A phenylalanine near the C-terminus of the target, the barnase inhibitor barstar from Zymobacter, sat nestled among the framework and loop side chains of a starting nanobody. All structures and outcomes here were computed from predicted interfaces, not measured.

Target: MQIPIDGQQIHSFDDFFQQCATALGDEVTWCHDLDGLHELLVTGLPKATTLVWASAATSRAALGDEQYLELVDVLENAVHVQRRFGWAGAFAYQLA

Starting nanobody: QVQLQESGGGLVQAGDSLRLSCTTSGSISSFQYIGWFRQAPGEEREFGASINRLGNTAYADSVKGRFTISRDNAKNTVYLQMNSLKAEDTAVYYCAALDSYDSRRGEPKEYWGQGTQVTVSS

Structure prediction before any mutation:
Amino acid sequence: MQIPIDGQQIHSFDDFFQQCATALGDEVTWCHDLDGLHELLVTGLPKATTLVWASAATSRAALGDEQYLELVDVLENAVHVQRRFGWAGAFAYQLA
Amino acid sequence: QVQLQESGGGLVQAGDSLRLSCTTSGSISSFQYIGWFRQAPGEEREFGASINRLGNTAYADSVKGRFTISRDNAKNTVYLQMNSLKAEDTAVYYCAALDSYDSRRGEPKEYWGQGTQVTVSS
Repeated sequence: MQIPIDGQQIHSFDDFFQQCATALGDEVTWCHDLDGLHELLVTGLPKATTLVWASAATSRAALGDEQYLELVDVLENAVHVQRRFGWAGAFAYQLA
Repeated sequence: QVQLQESGGGLVQAGDSLRLSCTTSGSISSFQYIGWFRQAPGEEREFGASINRLGNTAYADSVKGRFTISRDNAKNTVYLQMNSLKAEDTAVYYCAALDSYDSRRGEPKEYWGQGTQVTVSS
């Protein structure tokens, strides 16, 4: 399964969360905040998933470095935790 | 401070079963993951089995079909049922728990028990 992020349309955390929600559909219930995103990526995904963040540099410019890195830290930590606890490959992401 | 305590280790023969227990001082439902890792003499600590908050489980290939992880939330305890034990399963078995992510505090905390020795003789 893929979560496509159009980085040209990311100006806030809520923009990011809404694009994730659109890709996942209404059947996947999760809290739209950084902690809820992490929980979703680690435990809530119904199948192996790759998030593809297109134009991530444009998102970084719009969000600012601090918020951009907070999002990336959530994604990276989710990958790390899954690998460490036996779920390698369940979640991955690409910055394009 | 969260404390983890393993029990149930011992000396057994190949083919025997053991059940390990890991009891936590906090509620186990608050952890994102709880798992069992093991370390044989002279080797690095390796993943064995885990259970997440939703009850989904994962296993290392070397133990699949022989080991079963489970939990009892009311007793704040996670179990590792080890069947068909082999000499290669000889190790110190550690319980580990991972806190939920909290963006205000950074990296989730990992908690480790002291370990319990499992020795499998031929």

Numbering runs sequentially along each chain, not by an antibody scheme. That phenylalanine, Phe85, formed a hydrophobic surface with the target's Val42, Val81 and Trp87, while its Asp35, His38, Glu39 and Asn77 offered polar partners. Each mutant was compared with the reference, the best design up to that point.

## Mutant 1: Tyr33Thr and Asn52Tyr

Tyr33Thr in CDR1 with Asn52Tyr in CDR2 reduced predicted binding, and both were discarded. Tyr33 had covered the target's hydrophobic surface; in a shifted pose, threonine reached only target Thr43 and Trp87. Binder residue 52 moved from target Thr43 to Glu39 and Gly44, and binder Gln32 lost its hydrogen bonds. Either substitution could have been responsible.

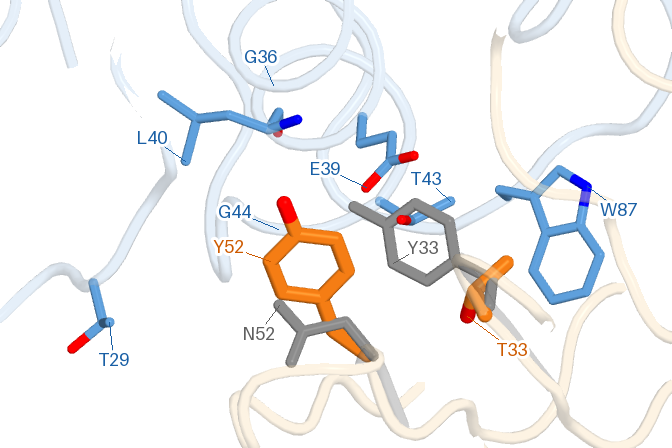
Tyr33Thr and Asn52Tyr, with the old binder laid onto the new pose, showing old side chains in gray, new ones in orange and target residues including Glu39, Thr43 and Trp87 in blue. Each close-up shows one of several predicted models, with close polar atoms joined by dashes; only those that persist from model to model count as bonds in the text.

## Mutant 2: Tyr33Phe and Arg53Lys

Tyr33Phe with Arg53Lys in CDR2 came out ahead in the prediction and became the reference. Phenylalanine kept the ring's contacts with target Val42, Val81, Phe85 and Trp87. Lysine preserved the salt bridge to target Glu39 and also lay against it. Removing a hydroxyl from nonpolar surroundings may have helped, but neither substitution was tested alone.

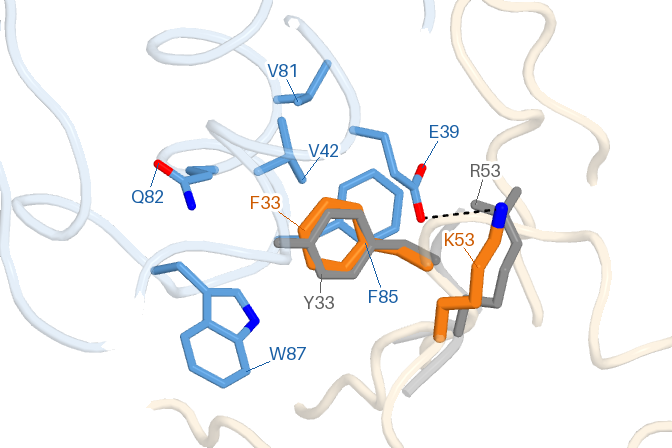
Tyr33Phe and Arg53Lys beside target Glu39, Val42, Val81, Phe85 and Trp87.

## Mutant 3: Arg104Ser and Pro108Asn

The CDR3 pair Arg104Ser and Pro108Asn gave a predicted gain and was carried forward. Position 104 had no stable target contact in either form. Proline had rested against target Asn77, whereas asparagine's amide hydrogen-bonded to it, a plausible but unisolated source of the gain.

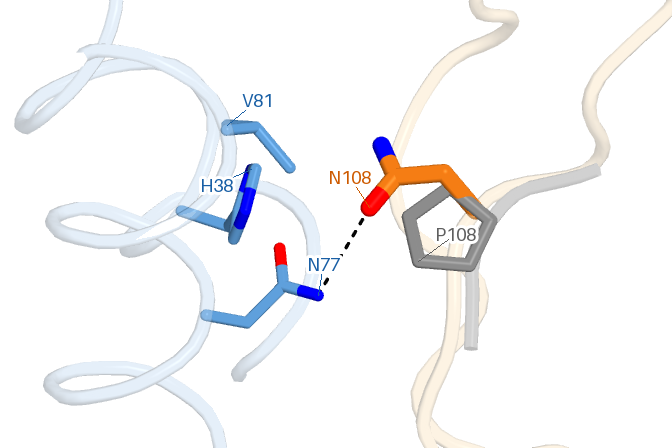
Pro108Asn with target His38, Asn77 and Val81.

## Mutant 4: Ala58Gly and Tyr101Phe

Ala58Gly in CDR2 plus Tyr101Phe in CDR3 underperformed in silico and was dropped. Alanine's methyl group had fitted against target Gly86 and Trp87, which glycine only grazed. Phenylalanine retained tyrosine's contacts with target His38, Val74 and Asn77, so suspicion fell tentatively on the missing methyl.

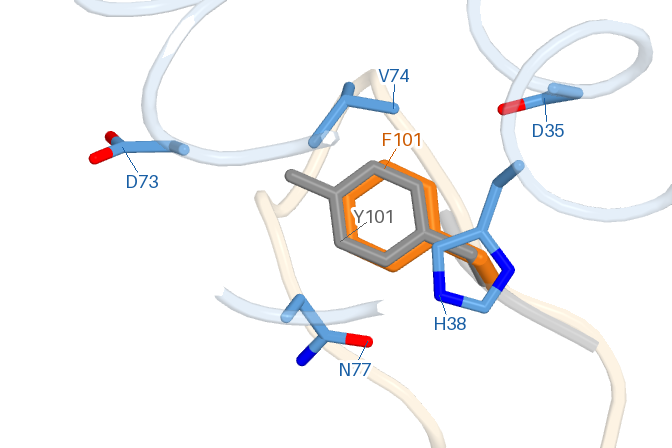
Tyr101Phe near target His38, Val74 and Asn77.

## Mutant 5: Asp99Glu

Asp99Glu in CDR3 improved predicted binding, making this mutant the reference. The substitution lengthened the side chain while preserving its negative charge. Neither residue engaged the target consistently, so the contacts did not explain the gain.

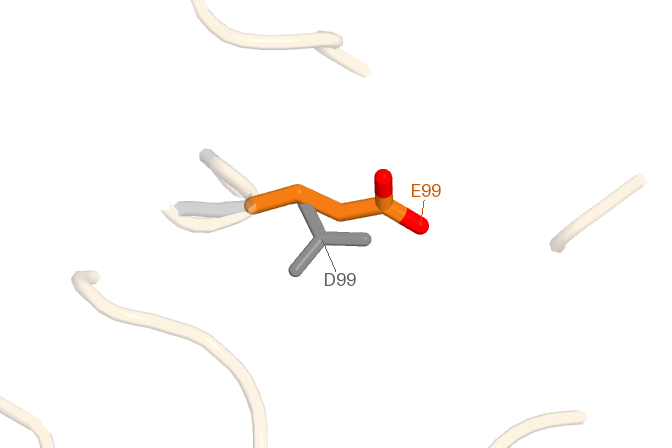
Asp99Glu, with no target residue close enough to draw.

## Mutant 6: Tyr101Lys

Tyr101Lys caused a large predicted loss and was rejected. Lysine kept target His38 but lost Val74 and Asn77, and binder Ser103 no longer leaned on target Leu34. A flexible, charged chain probably could not replace a broad ring lying between two helices.

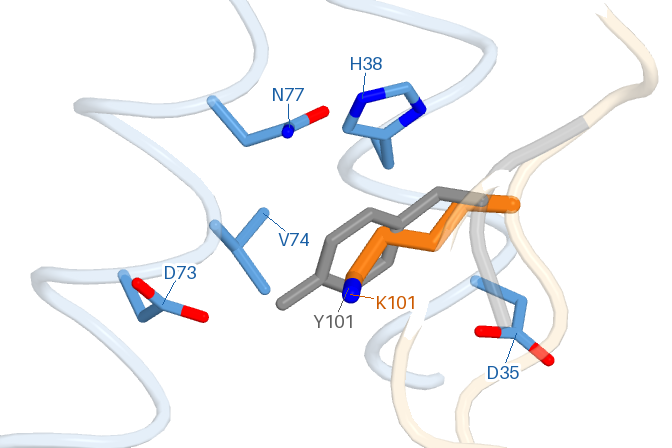
Tyr101Lys beside target His38, Val74 and Asn77.

## Mutant 7: Phe33Thr

With Phe33Thr, predicted binding was reduced, and the reference stood. Threonine touched target Phe85 but gave up Val42, Val81 and Trp87. This single substitution suggested that spanning the hydrophobic surface took a large nonpolar side chain.

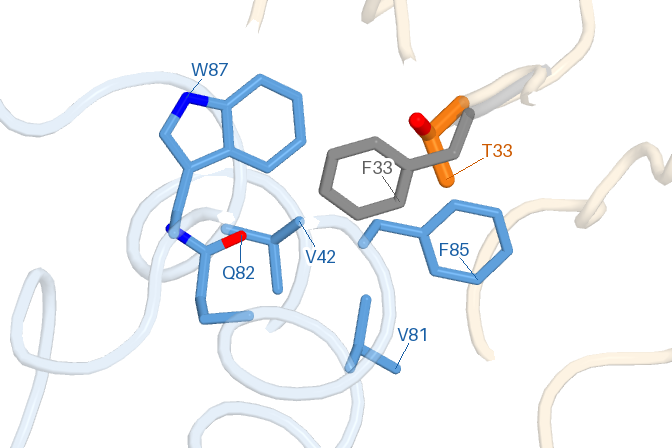
Phe33Thr with target Val42, Val81, Phe85 and Trp87.

## Mutant 8: Asn52Phe and Tyr101Ala

Asn52Phe with Tyr101Ala fell far behind in the prediction and was discarded. The complex could not be modelled reliably, leaving the new contacts unknown. Asn52 had only skimmed target Thr43 and Trp87. Losing the ring at 101 was a likely cost, although added bulk at 52 may also have mattered.

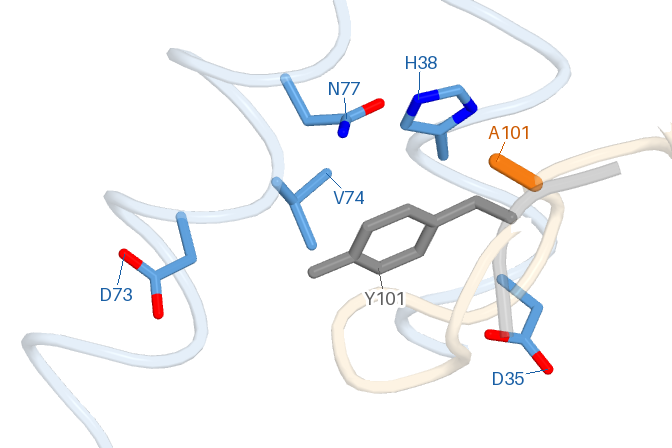
Tyr101Ala laid onto the earlier design's pose, near target His38, Val74 and Asn77.

## Mutant 9: Ala58Pro and Leu98Ser

Combining Ala58Pro with Leu98Ser in CDR3 brought a predicted loss, so neither was kept. Proline maintained contact with target Gly86 and Trp87. Leucine had met target Val81 and Phe85, but the small, polar serine reached only Phe85, and binder Ser100 lost a hydrogen bond to target Glu39. Thinner hydrophobic packing was one possible cause, proline's rigid backbone another.

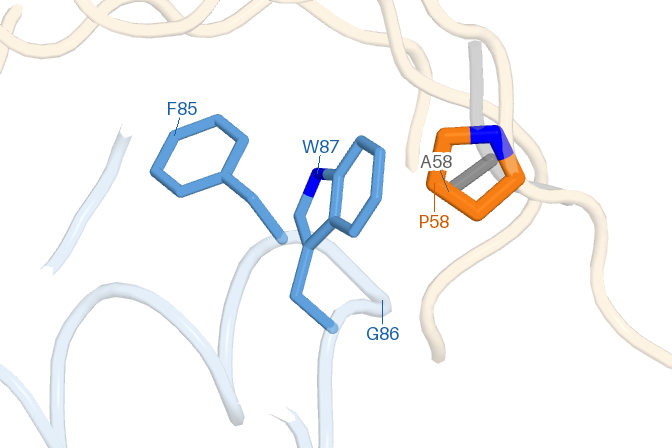
Ala58Pro beside target Phe85, Gly86 and Trp87.

## Mutant 10: Ser50Gly

Ser50Gly in CDR2 underperformed in silico and was set aside. Serine had both touched target Phe85 and hydrogen-bonded to its backbone; glycine merely brushed target Trp87. The hydroxyl apparently mattered because it satisfied a polar backbone group amid hydrophobic side chains.

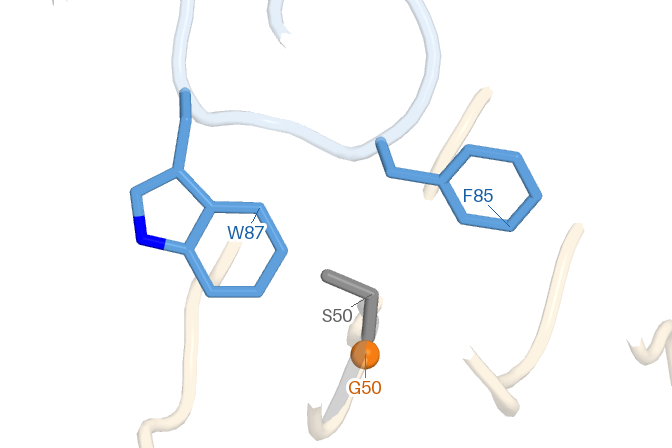
Ser50Gly with target Phe85 and Trp87.

## Mutant 11: Phe33Val and Ser50Leu

Phe33Val and Ser50Leu together sharply reduced predicted binding and were rejected. Of the target's hydrophobic surface, valine retained only Phe85. Leucine also touched that residue but could not supply serine's hydrogen bond, and binder Asn108 lost its bond to target Asn77. Given the earlier single substitutions at these positions, both probably contributed.

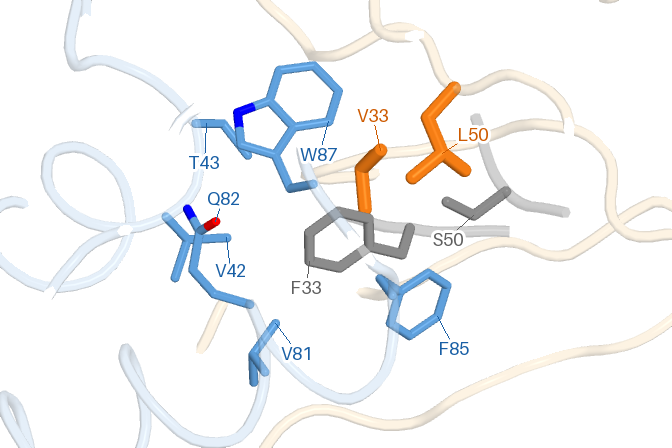
Phe33Val and Ser50Leu near target Val42, Val81, Phe85 and Trp87.

## Mutant 12: Leu54Val

Leu54Val in CDR2 left predicted binding essentially unchanged and was not adopted. Both side chains made only glancing contact with target Thr43, so shortening this peripheral residue presumably sacrificed little.

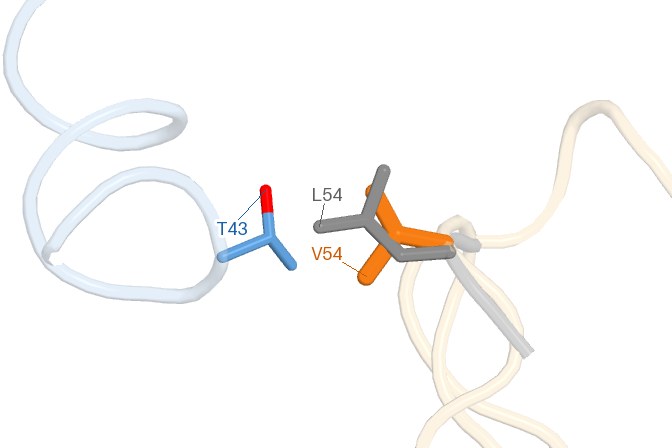
Leu54Val beside target Thr43.

## Mutant 13: Lys53Arg and Asn108Ala

Lys53Arg with Asn108Ala came out behind in the prediction, leaving the reference in place. Either basic residue formed the salt bridge to target Glu39. Alanine, however, lost the hydrogen bond to target Asn77, and binder Ser100 lost its bond to target Glu39. This was consistent with a useful amide at 108, without isolating its effect.

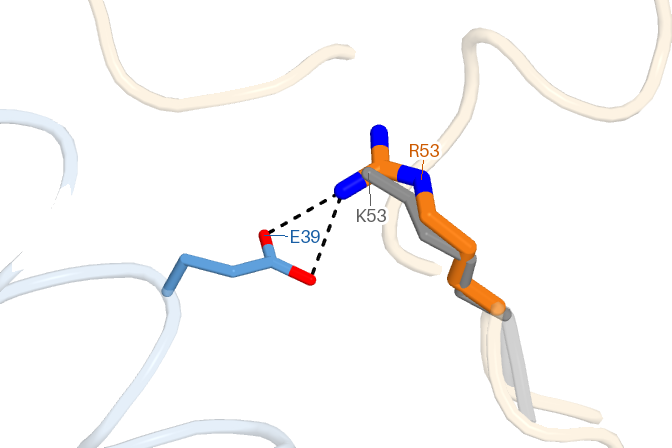
Lys53Arg with target Glu39.

## Mutant 14: Gln32Leu

Gln32Leu in CDR1 was about level in the prediction and was not retained. Leucine stayed against target Val42 but gave up glutamine's hydrogen bonds to target His38 and Glu39. Those bonds may have been worth little more than the bonds to water they replaced.

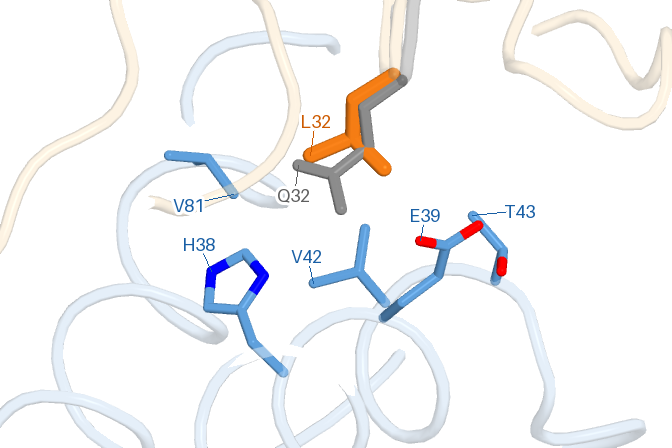
Gln32Leu near target His38, Glu39 and Val42.

## Mutant 15: Tyr101Phe and Ser103Thr

Pairing Tyr101Phe with Ser103Thr in CDR3 made no clear difference in silico, so the reference remained. The ring again met target His38, Val74 and Asn77. Threonine kept serine's hydrogen bonds to target Asp35 and contact with Leu34, adding packing against Asp35 and Val74. Either tyrosine's hydroxyl mattered little, or threonine offset its removal.

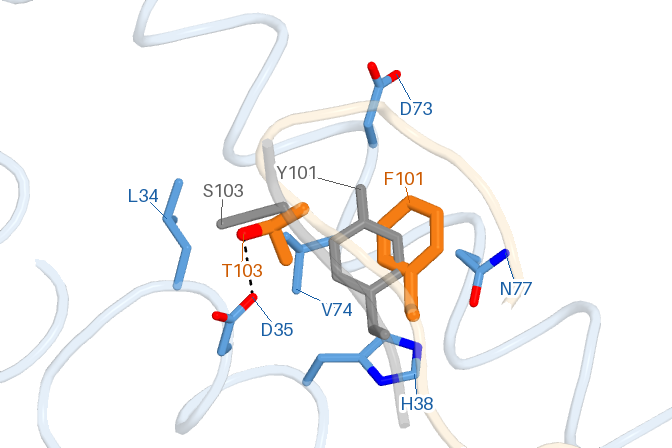
Tyr101Phe and Ser103Thr with target Leu34, Asp35, His38, Val74 and Asn77.

## Mutant 16: Asn56Thr and Tyr101Leu

Asn56Thr in CDR2 with Tyr101Leu produced a large predicted loss and was dropped. Threonine, like asparagine, rested on target Trp87. Leucine reached only target His38, as lysine had, suggesting that hydrophobicity could not replace the ring's shape, though a cost at 56 was not excluded.

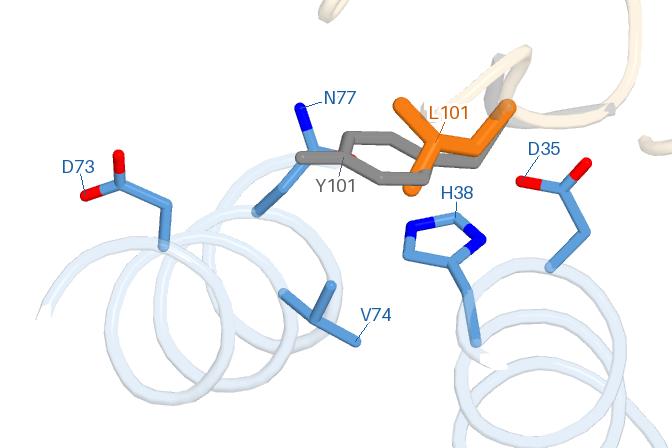
Tyr101Leu beside target His38, Val74 and Asn77.

## What the predictions favored

The best design was mutant 5, carrying Tyr33Phe, Arg53Lys, Asp99Glu, Arg104Ser and Pro108Asn. It far outperformed the starting nanobody in silico, with a confidently predicted interface.

Final nanobody: QVQLQESGGGLVQAGDSLRLSCTTSGSISSFQFIGWFRQAPGEEREFGASINKLGNTAYADSVKGRFTISRDNAKNTVYLQMNSLKAEDTAVYYCAALESYDSSRGENKEYWGQGTQVTVSS

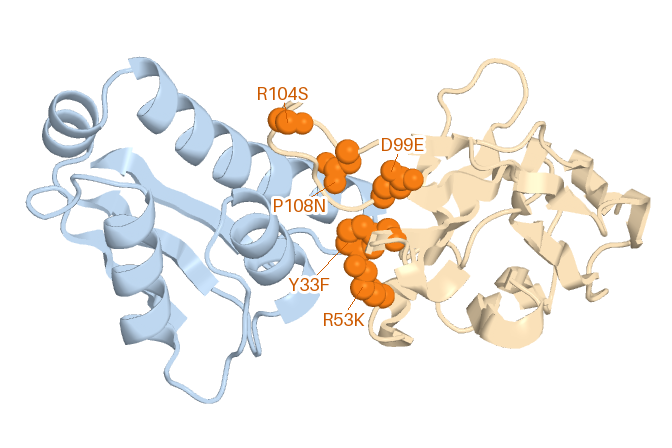
The final complex, with the target pale blue, the binder pale orange and side chains that differ from the start as orange spheres.

The predictions favored aromatic rings at two binder positions: phenylalanine at 33, across target Val42, Val81, Phe85 and Trp87, and tyrosine or possibly phenylalanine at 101, against target His38, Val74 and Asn77. The binder's Leu98 and framework Phe37 and Phe47 further enclosed target Phe85, with Ser50 bonding to its backbone and Ala58 meeting the adjoining loop.

Around this core, the preferred design had a positive charge at 53 for target Glu39, a small hydroxyl side chain at 103 for target Asp35, an amide at 108 for target Asn77 and an acid at 110, never varied, for target Arg84. Glutamate at 99 was favored for unexplained reasons, while positions 32 and 54 tolerated the substitutions tried. Above all, the predictions argued against replacing either ring with a small, aliphatic or charged side chain, or removing the hydroxyl at 50.